The target is undecaprenyl-phosphate Ara4FN transferase from Bacteroidota, possibly a single domain of it.

Target sequence: MMQISVIIPLLNERESLNELHRWIAEVMRKNAFSYEIIFIDDGSTDGSWNEIKRIAAEDNQVKGIRFLKNYGKSQALNIGFKKSKR

Starting binder: QLKKLLAKLLSKRVDKRFEKSWKEAEKEAKEAEKENGGDGDYFVLAFKSKKGRPIFIYIRIHEEQ

Predicted complex (target, then binder):
Amino acid sequence: MMQISVIIPLLNERESLNELHRWIAEVMRKNAFSYEIIFIDDGSTDGSWNEIKRIAAEDNQVKGIRFLKNYGKSQALNIGFKKSKR
Amino acid sequence: QLKKLLAKLLSKRVDKRFEKSWKEAEKEAKEAEKENGGDGDYFVLAFKSKKGRPIFIYIRIHEEQ
Repeated sequence: MMQISVIIPLLNERESLNELHRWIAEVMRKNAFSYEIIFIDDGSTDGSWNEIKRIAAEDNQVKGIRFLKNYGKSQALNIGFKKSKR
Repeated sequence: QLKKLLAKLLSKRVDKRFEKSWKEAEKEAKEAEKENGGDGDYFVLAFKSKKGRPIFIYIRIHEEQ
């Protein structure tokens, strides 16, 4: 059973993703929380999606959703919240 | 209890430079939670990106089954 969903909408933040993932995952693992991380790529053009895919391949608790264009933070957030409903 | 513990463990304080955008992020989180049928717990953290701007992290806490 999943206790925590972490939803992260972003646009063009490729360089930040590794540190961001590592920080969250370390906290969750050290405290034995059941979690998922959902990155929402709101139409990045800087390779953010490629980095999200790499992270998801290395950590099965990470999911990514990619928009084909920028829809705005509010819509990205709603999609992430909807995905975290189970 | 889980919300308080998790917030402490992830204690990225809102930088005063981000406070206005953090308040808007909280409003968006409240609306998203309401629209997705939840009255569960959530909170928002600001992570300072390598570009010096906030990445907002929305944490949703589910009730244990």

All structures and binding outcomes here are computed predictions, not measurements.

## Round 1: positions 5 and 50

The binder takes valine in place of Leu5, which rests on the target's Phe33, and glutamine in place of Lys50, a loop residue that touches the target's Glu15 and Ser16 and salt-bridges its Glu19. Predicted binding is about unchanged relative to the baseline, the best design so far, so the starting binder stays.

Val5 only grazes Phe33, while Gln50 keeps the loop contacts and hydrogen-bonds to Glu19. A neutral polar partner seems adequate here.

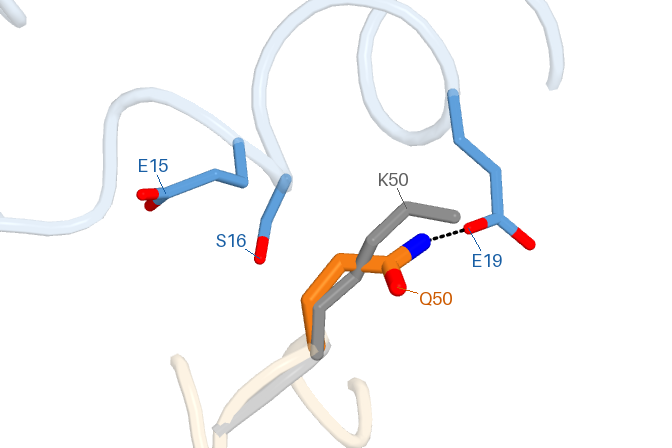
Glutamine in place of Lys50 near Glu15, Ser16 and Glu19, with the old side chain gray, the new one orange and target residues blue. These views use one predicted model apiece and draw its polar contacts as dashes; the text goes by what most predictions agree on, which may be fewer bonds.

## Round 2: positions 25 and 49

Tryptophan goes in place of Ala25, which has no stable target contact, and histidine in place of Ser49, which hydrogen-bonds to the target's Glu13. Of the two designs, the better predicted binder is the baseline, by far.

Trp25 reaches the target's Lys73 and His49 its Ser16, but the Glu13 bond disappears, as does the grip of binder Lys50. Either bulky newcomer may be crowding the interface.

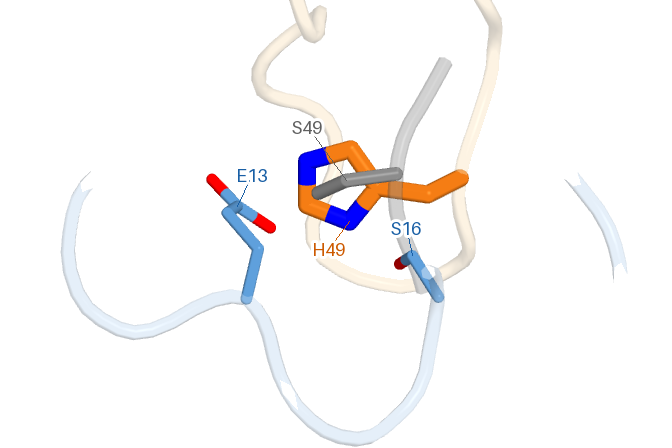
Histidine in place of Ser49, with the target's Glu13 and Ser16.

## Round 3: positions 60 and 62

The edits are glutamine in place of Arg60 and alanine in place of His62, on the binder's second strand, which pairs with a target strand. Arg60 touches the target's Ile7, Phe81 and Ser84; His62 lies along its Gln3, Ile4 and Ser5. Predicted binding strength seems lower than for the baseline.

Backbone pairing survives, but Gln60 loses Ile7 and Ala62 loses the histidine's side-chain contacts. Pairing alone is probably not enough.

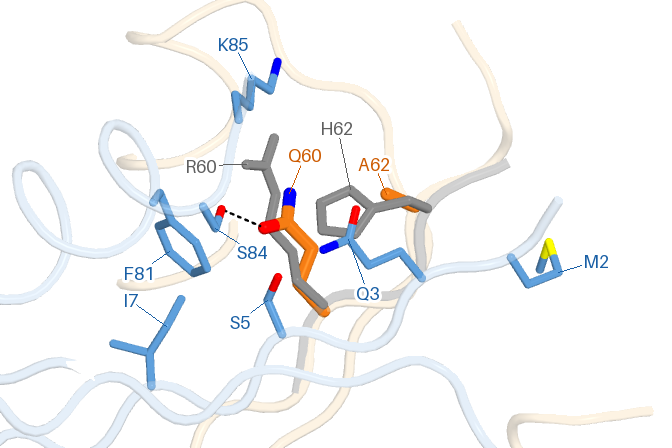
Glutamine in place of Arg60 and alanine in place of His62, near the target's Gln3, Ser5, Ile7 and Phe81.

## Round 4: positions 12, 51, 53 and 56

This round puts aspartate in place of Lys12, glutamine in place of Lys51, and asparagine in place of both Arg53 and Phe56. Lys12 and Phe56 hardly engage the target. Lys51 and Arg53 hydrogen-bond to its backbone around Asn12, and Arg53 salt-bridges its Glu13. The predicted effect is detrimental.

Gln51 turns to the target's Glu15, and Asn53 scarcely reaches Glu13. Losing arginine's reach and charge is one plausible cause.

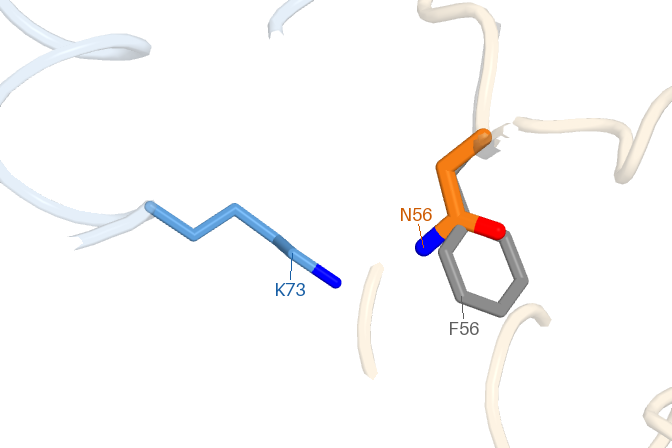
Asparagine in place of Phe56, with the target's Lys73.

## Round 5: positions 9, 47, 58 and 62

The binder receives alanine in place of Leu9, tryptophan in place of Phe47, phenylalanine in place of Tyr58 and asparagine in place of His62. On the target, Leu9 covers Val27, Asn31 and Phe33; Phe47 covers Glu19, Leu20 and Trp23; Tyr58 covers Ile7, Pro9, Leu77 and Phe81; and His62 covers Gln3 to Ser5. Together, the edits give a predicted affinity that is compromised.

Trp47 and Phe58 retain their partners, but Ala9 largely lets go and Asn62 loses Ile4. Thinner hydrophobic packing may be responsible.

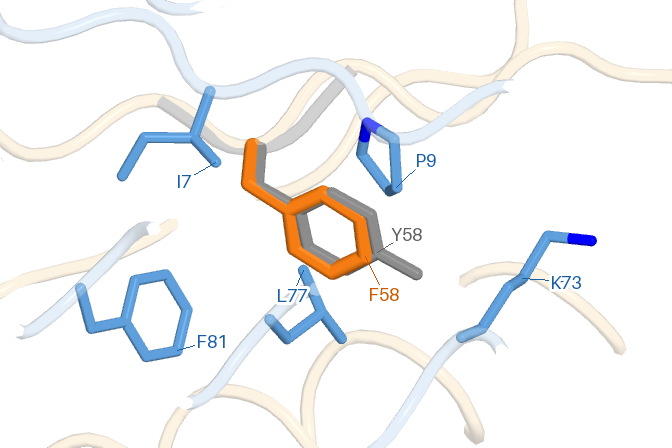
Phenylalanine in place of Tyr58, among the target's Ile7, Pro9, Leu77 and Phe81.

## Round 6: positions 49 and 64

Here we try aspartate in place of Ser49, which bonds to the target's Glu13, and glutamine in place of Glu64, which has no lasting contact. When you put these into the binder, predicted affinity roughly holds.

Asp49 sets a negative charge beside Glu13, and neighboring binder residues lose hydrogen bonds. The contacts do not explain this tolerance, but Ser49's bond looks dispensable.

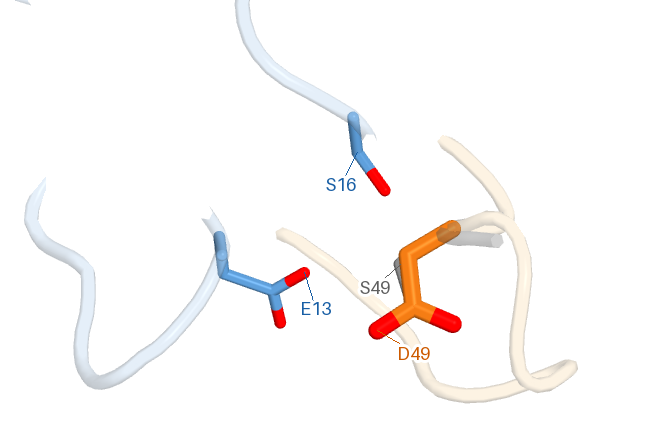
Aspartate in place of Ser49, near the target's Glu13 and Ser16.

## Round 7: positions 45, 56, 57 and 60

The edits are valine in place of Leu45, alanine in place of Phe56, threonine in place of Ile57 and phenylalanine in place of Arg60. The first two only brush the target. Ile57 nestles among its Ile8, Leu20, Trp23 and Ile24, and Arg60 hydrogen-bonds to its Phe81 backbone and Ser84. Predicted binding is weakened relative to the baseline.

Thr57 keeps only Ile8, probably being too small and polar for this pocket. Phe60 gains the target's Leu77 but cannot make arginine's side-chain hydrogen bonds.

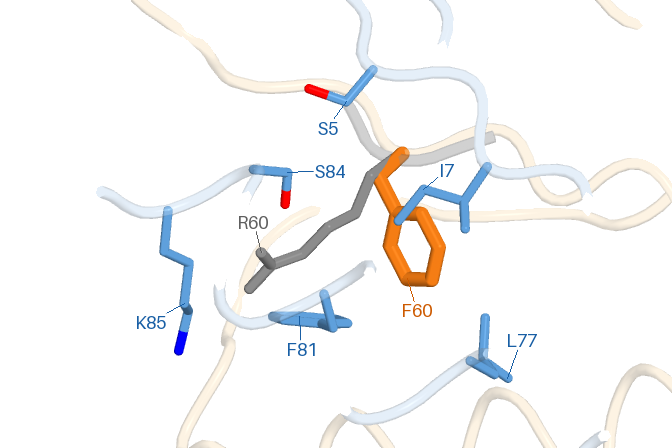
Phenylalanine in place of Arg60, near the target's Ile7, Leu77, Phe81 and Ser84.

## Round 8: positions 12, 51, 53 and 59

The binder takes leucine in place of the unengaged Lys12, glutamine in place of Lys51, tryptophan in place of Arg53 and methionine in place of Ile59. Lys51 and Arg53 hold the target's Asn12 loop, and Ile59 touches its Val6. Between baseline and variant, the better predicted binder is the baseline.

Leu12 finds the target's Trp23 and Met59 keeps Val6. Gln51 and Trp53 hydrogen-bond to the target's Glu15 and Glu13 respectively, but abandon the loop's backbone. As in round 4, this acidic region appears to prefer the positive pair.

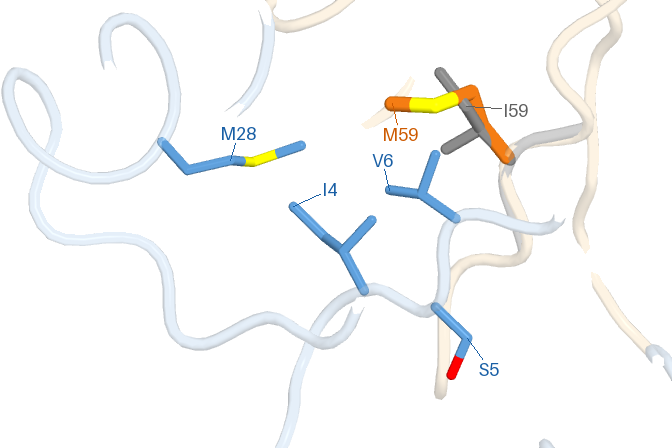
Methionine in place of Ile59, near the target's Ile4, Val6 and Met28.

## Round 9: positions 35, 58, 60 and 62

We try arginine in place of Glu35, phenylalanine in place of Tyr58, lysine in place of Arg60 and tyrosine in place of His62. Glu35 hydrogen-bonds to the target's Asn78, Tyr58 and Arg60 share its Ile7 and Phe81, and His62 lines its strand. Modelled binding strength seems lower than for the baseline.

Tyr62 adds the target's Arg86, but Arg35 loses the Asn78 bond, Phe58 leaves Phe81, and Lys60 keeps only backbone pairing. Charge alone apparently cannot reproduce arginine's broad, hydrogen-bonding tip.

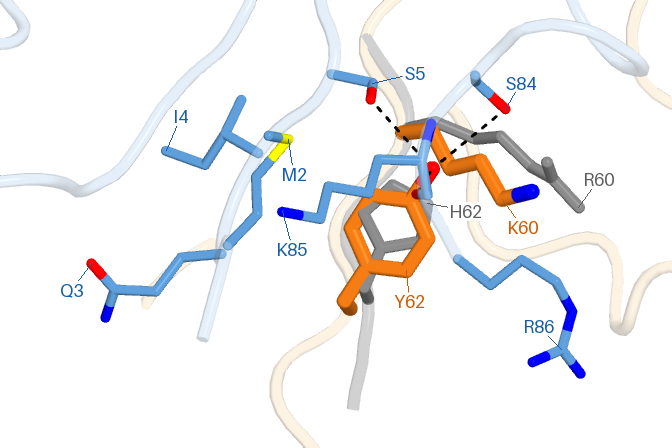
Tyrosine in place of His62 and lysine in place of Arg60, near the target's Gln3, Ser5, Ser84 and Arg86.

## Round 10: positions 9, 32, 62 and 64

The edits are tyrosine in place of Leu9, tryptophan in place of Ala32, leucine in place of His62 and phenylalanine in place of the free Glu64. Leu9 touches the target's Val27, Asn31 and Phe33, Ala32 its Leu77 and Phe81, and His62 its Gln3 to Ser5. The computed effect on binding is unfavorable.

Leu62 and Phe64 reach the target's Arg86, but Tyr9 loses Phe33 and Trp32 trades Leu77 for Asn78. The large rings may fit poorly where the binder's helices meet the target.

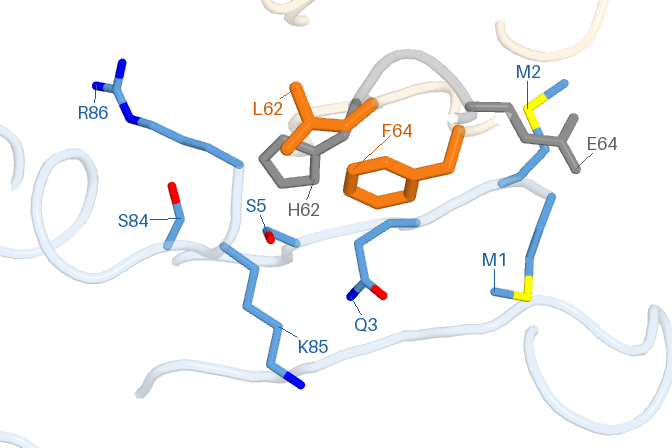
Leucine in place of His62 and phenylalanine in place of Glu64, near the target's Met1, Gln3 and Arg86.

## Round 11: positions 6, 47, 58 and 59

This round puts lysine in place of Leu6, histidine in place of Tyr58, and leucine in place of both Phe47 and Ile59. On the target, Leu6 meets Ile4, Met28 and Phe33; Phe47 meets Glu19, Leu20 and Trp23; Tyr58 spans Ile7 to Phe81; and Ile59 meets Val6. Introduced together, they give a lower expected affinity.

Lys6 detaches, Leu47 keeps only Trp23, His58 loses Phe81 and Leu59 only skims Val6. The cost is probably shared, with a charge especially ill suited to Leu6's oily patch.

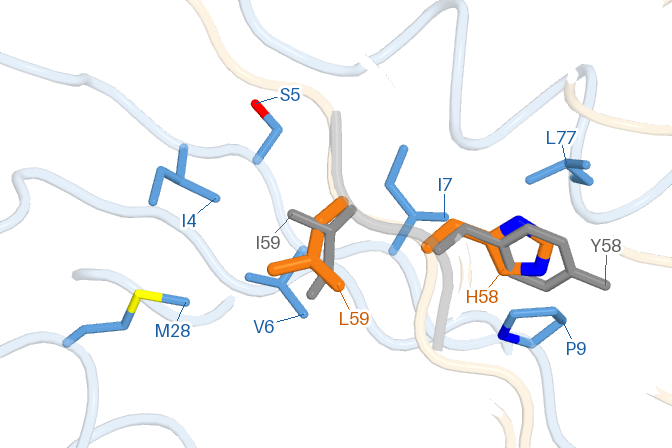
Histidine in place of Tyr58 and leucine in place of Ile59, near the target's Val6, Ile7, Pro9 and Leu77.

## Round 12: positions 6 and 58

The binder receives phenylalanine in place of Leu6, which sits against the target's Ile4, Met28 and Phe33, and leucine in place of Tyr58, which covers its Ile7, Pro9, Leu77 and Phe81. When you make these edits, predicted affinity falls.

Phe6 keeps its partners, though binder Leu2 slips off Ile4, and Leu58 misses Pro9. Shape seems to matter as well as hydrophobicity.

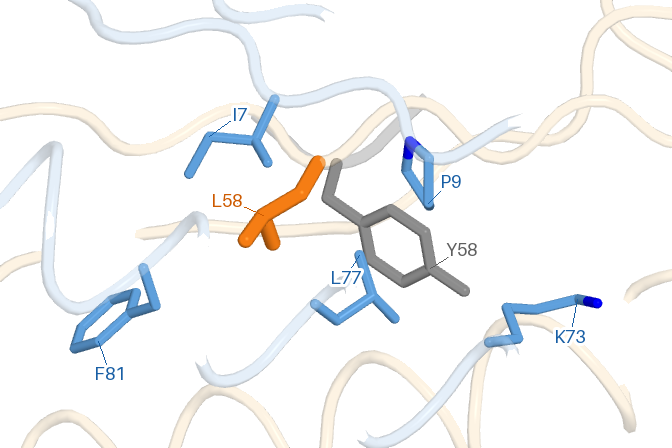
Leucine in place of Tyr58, with the target's Ile7, Pro9, Leu77 and Phe81.

## Round 13: positions 6 and 57

Next come methionine in place of Leu6, on the target's Ile4, Met28 and Phe33, and tyrosine in place of Ile57, in its pocket of Ile8, Leu20, Trp23 and Ile24. The binding prediction is weaker than the baseline's.

Met6 preserves its contacts, but Tyr57 swaps Leu20 and Trp23 for the target's Val6, and binder Leu5 and Leu9 leave Phe33. The ring may be too large for the pocket.

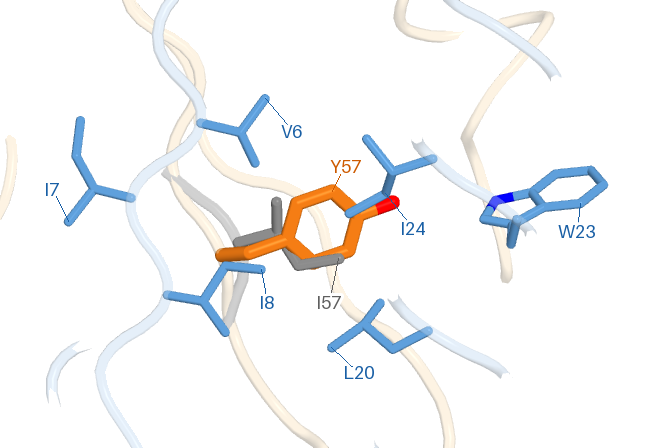
Tyrosine in place of Ile57, among the target's Val6, Ile8, Leu20, Trp23 and Ile24.

## Round 14: positions 28 and 64

The edits are histidine in place of Glu28, which salt-bridges the target's Lys73, and aspartate in place of the free Glu64. Of baseline and variant, neither is clearly the better predicted binder, so the baseline stays.

His28 touches the target's Ser74 instead, and Asp64 remains free. The salt bridge probably contributes little.

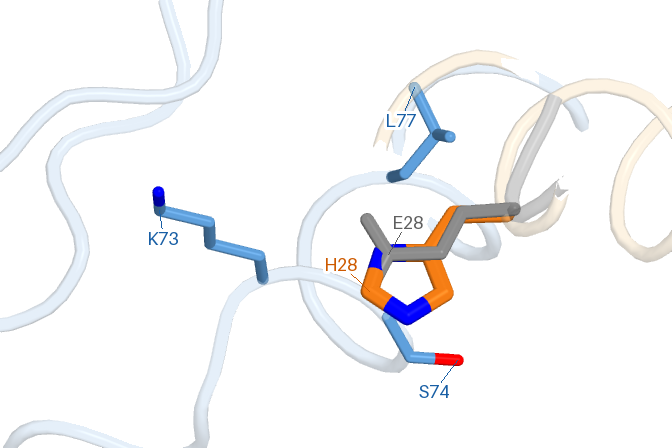
Histidine in place of Glu28, near the target's Lys73 and Ser74.

## Round 15: positions 13 and 62

The binder takes lysine in place of Arg13, which has no consistent target contact, and phenylalanine in place of His62, which lies along the target's Gln3 to Ser5. Predicted binding strength seems higher than for the baseline, and both edits are carried forward.

Lys13 salt-bridges the target's Glu19 and leans on its Trp23. Phe62 keeps Gln3 and reaches Arg86, giving up Ile4 and Ser5. Arg13 forms the same bridge in several weaker variants, so the packing may matter more, but neither edit is tested alone.

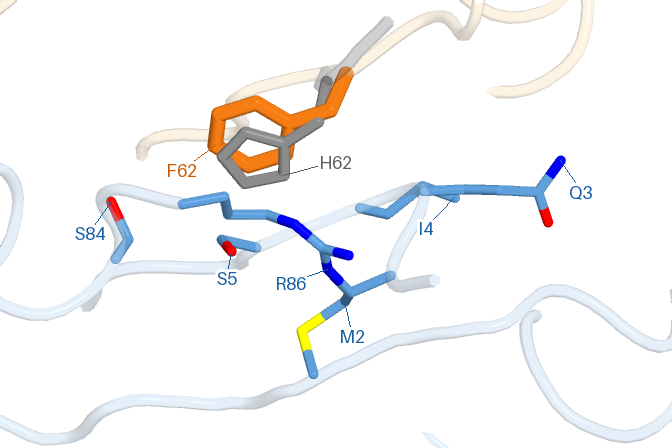
Phenylalanine in place of His62, near the target's Gln3, Ser5 and Arg86.

## Round 16: positions 2 and 58

The new baseline receives methionine in place of Leu2, which touches the target's Ile4 and Phe33, and phenylalanine in place of Tyr58, which covers its Ile7, Pro9, Leu77 and Phe81. The predicted effect is detrimental.

Binder Met2 exchanges Ile4 for the target's own Met2, binder Leu5 leaves Phe33, and Phe58 keeps tyrosine's partners. These small shifts offer no clear explanation.

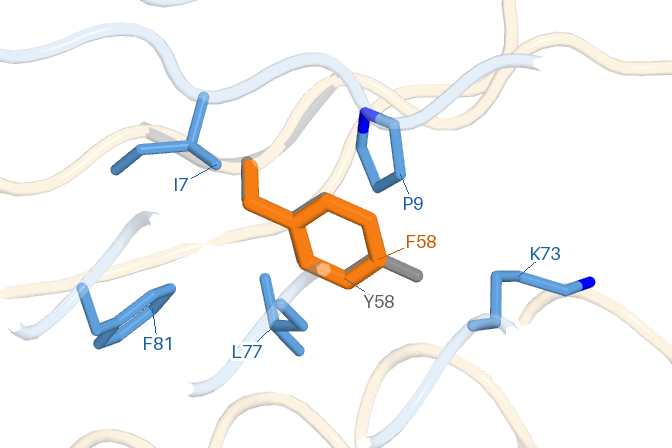
Phenylalanine in place of Tyr58, beside the target's Ile7, Pro9, Leu77 and Phe81.

## Round 17: positions 6, 29, 51 and 64

We try valine in place of both Leu6 and Ala29, histidine in place of Lys51 and aspartate in place of Glu64. On the target, Leu6 touches Ile4, Met28 and Phe33, Ala29 grazes Leu77 and Phe81, Lys51 bonds to Asn12's backbone, and Glu64 now touches Met1. These edits give a reduced predicted affinity.

Val29 settles on Phe81, but Val6 retains only Phe33, His51 turns to the target's Glu15, and Asp64 comes loose. Valine may be too short to fill Leu6's site.

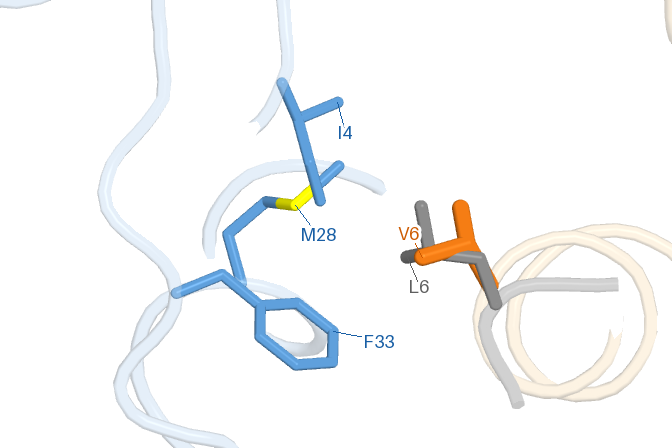
Valine in place of Leu6, with the target's Ile4, Met28 and Phe33.

## Round 18: positions 2, 17, 47 and 58

The edits are methionine in place of Leu2, serine in place of Arg17, tyrosine in place of Phe47 and phenylalanine in place of Tyr58. Arg17 has no steady contact. Leu2 touches the target's Ile4 and Phe33, Phe47 its Glu19, Leu20 and Trp23, and Tyr58 its Ile7, Pro9, Leu77 and Phe81. When you put these into the binder, predicted affinity rises, and all are kept.

Binder Met2 and Phe58 make the same contacts as in round 16, so the difference lies with Ser17, Tyr47 or both. Ser17 stays clear of the target, while Tyr47 keeps Leu20 and Trp23 and hydrogen-bonds to Glu19. Its hydroxyl is the likelier explanation.

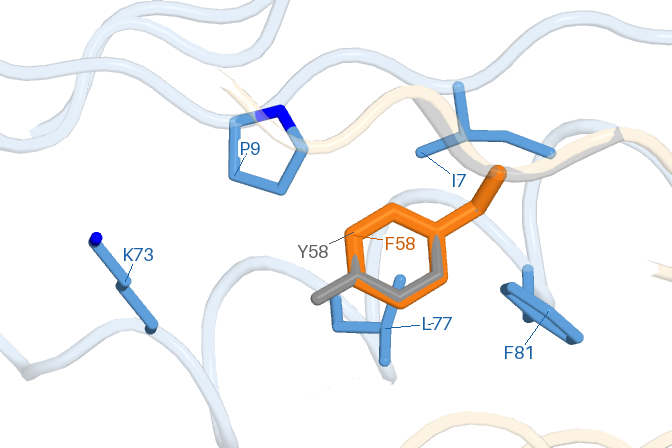
Phenylalanine in place of Tyr58, with the target's Ile7, Pro9, Lys73, Leu77 and Phe81.

## What the target wants

The best design combines the edits of rounds 15 and 18. It has a confidently modelled interface and is predicted to bind far better than the starting binder.

Final binder: QMKKLLAKLLSKKVDKSFEKSWKEAEKEAKEAEKENGGDGDYFVLAYKSKKGRPIFIFIRIFEEQ

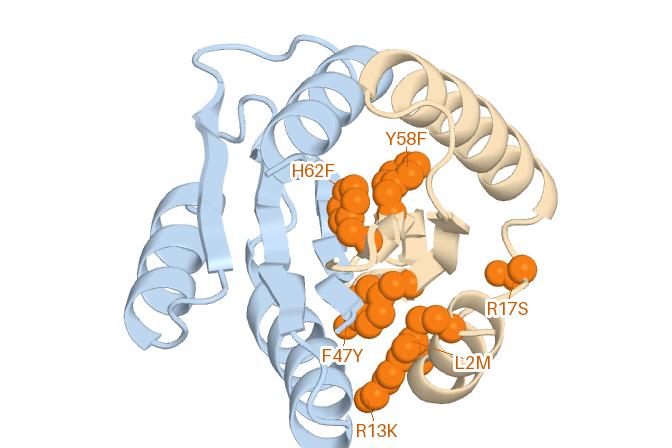
The final complex, with the target pale blue, the binder pale orange and side chains that differ from the start as orange spheres.

The predictions favor a binder strand paired with the target's Gln3, Ser5 and Ile7. Along it, they favor isoleucine at 57 for the Leu20 and Trp23 pocket, tyrosine or phenylalanine at 58 over Pro9 and Leu77, arginine at 60 toward Phe81 and Ser84, and possibly phenylalanine at 62. On the binder's first helix, leucines at 6 and 9 suit the patch around the target's Phe33.

Near the target's Glu13 and Glu19, the predictions favor binder Lys51, Arg53 and Lys13, with Tyr47 offering both a ring and a hydroxyl. Binder positions 5, 28, 50 and 64 look tolerant. Edits to avoid, though tested only in combination, include shrinking or charging the hydrophobic anchors, replacing Arg53 or Arg60, and adding bulky rings at 25, 32, 49 or 57.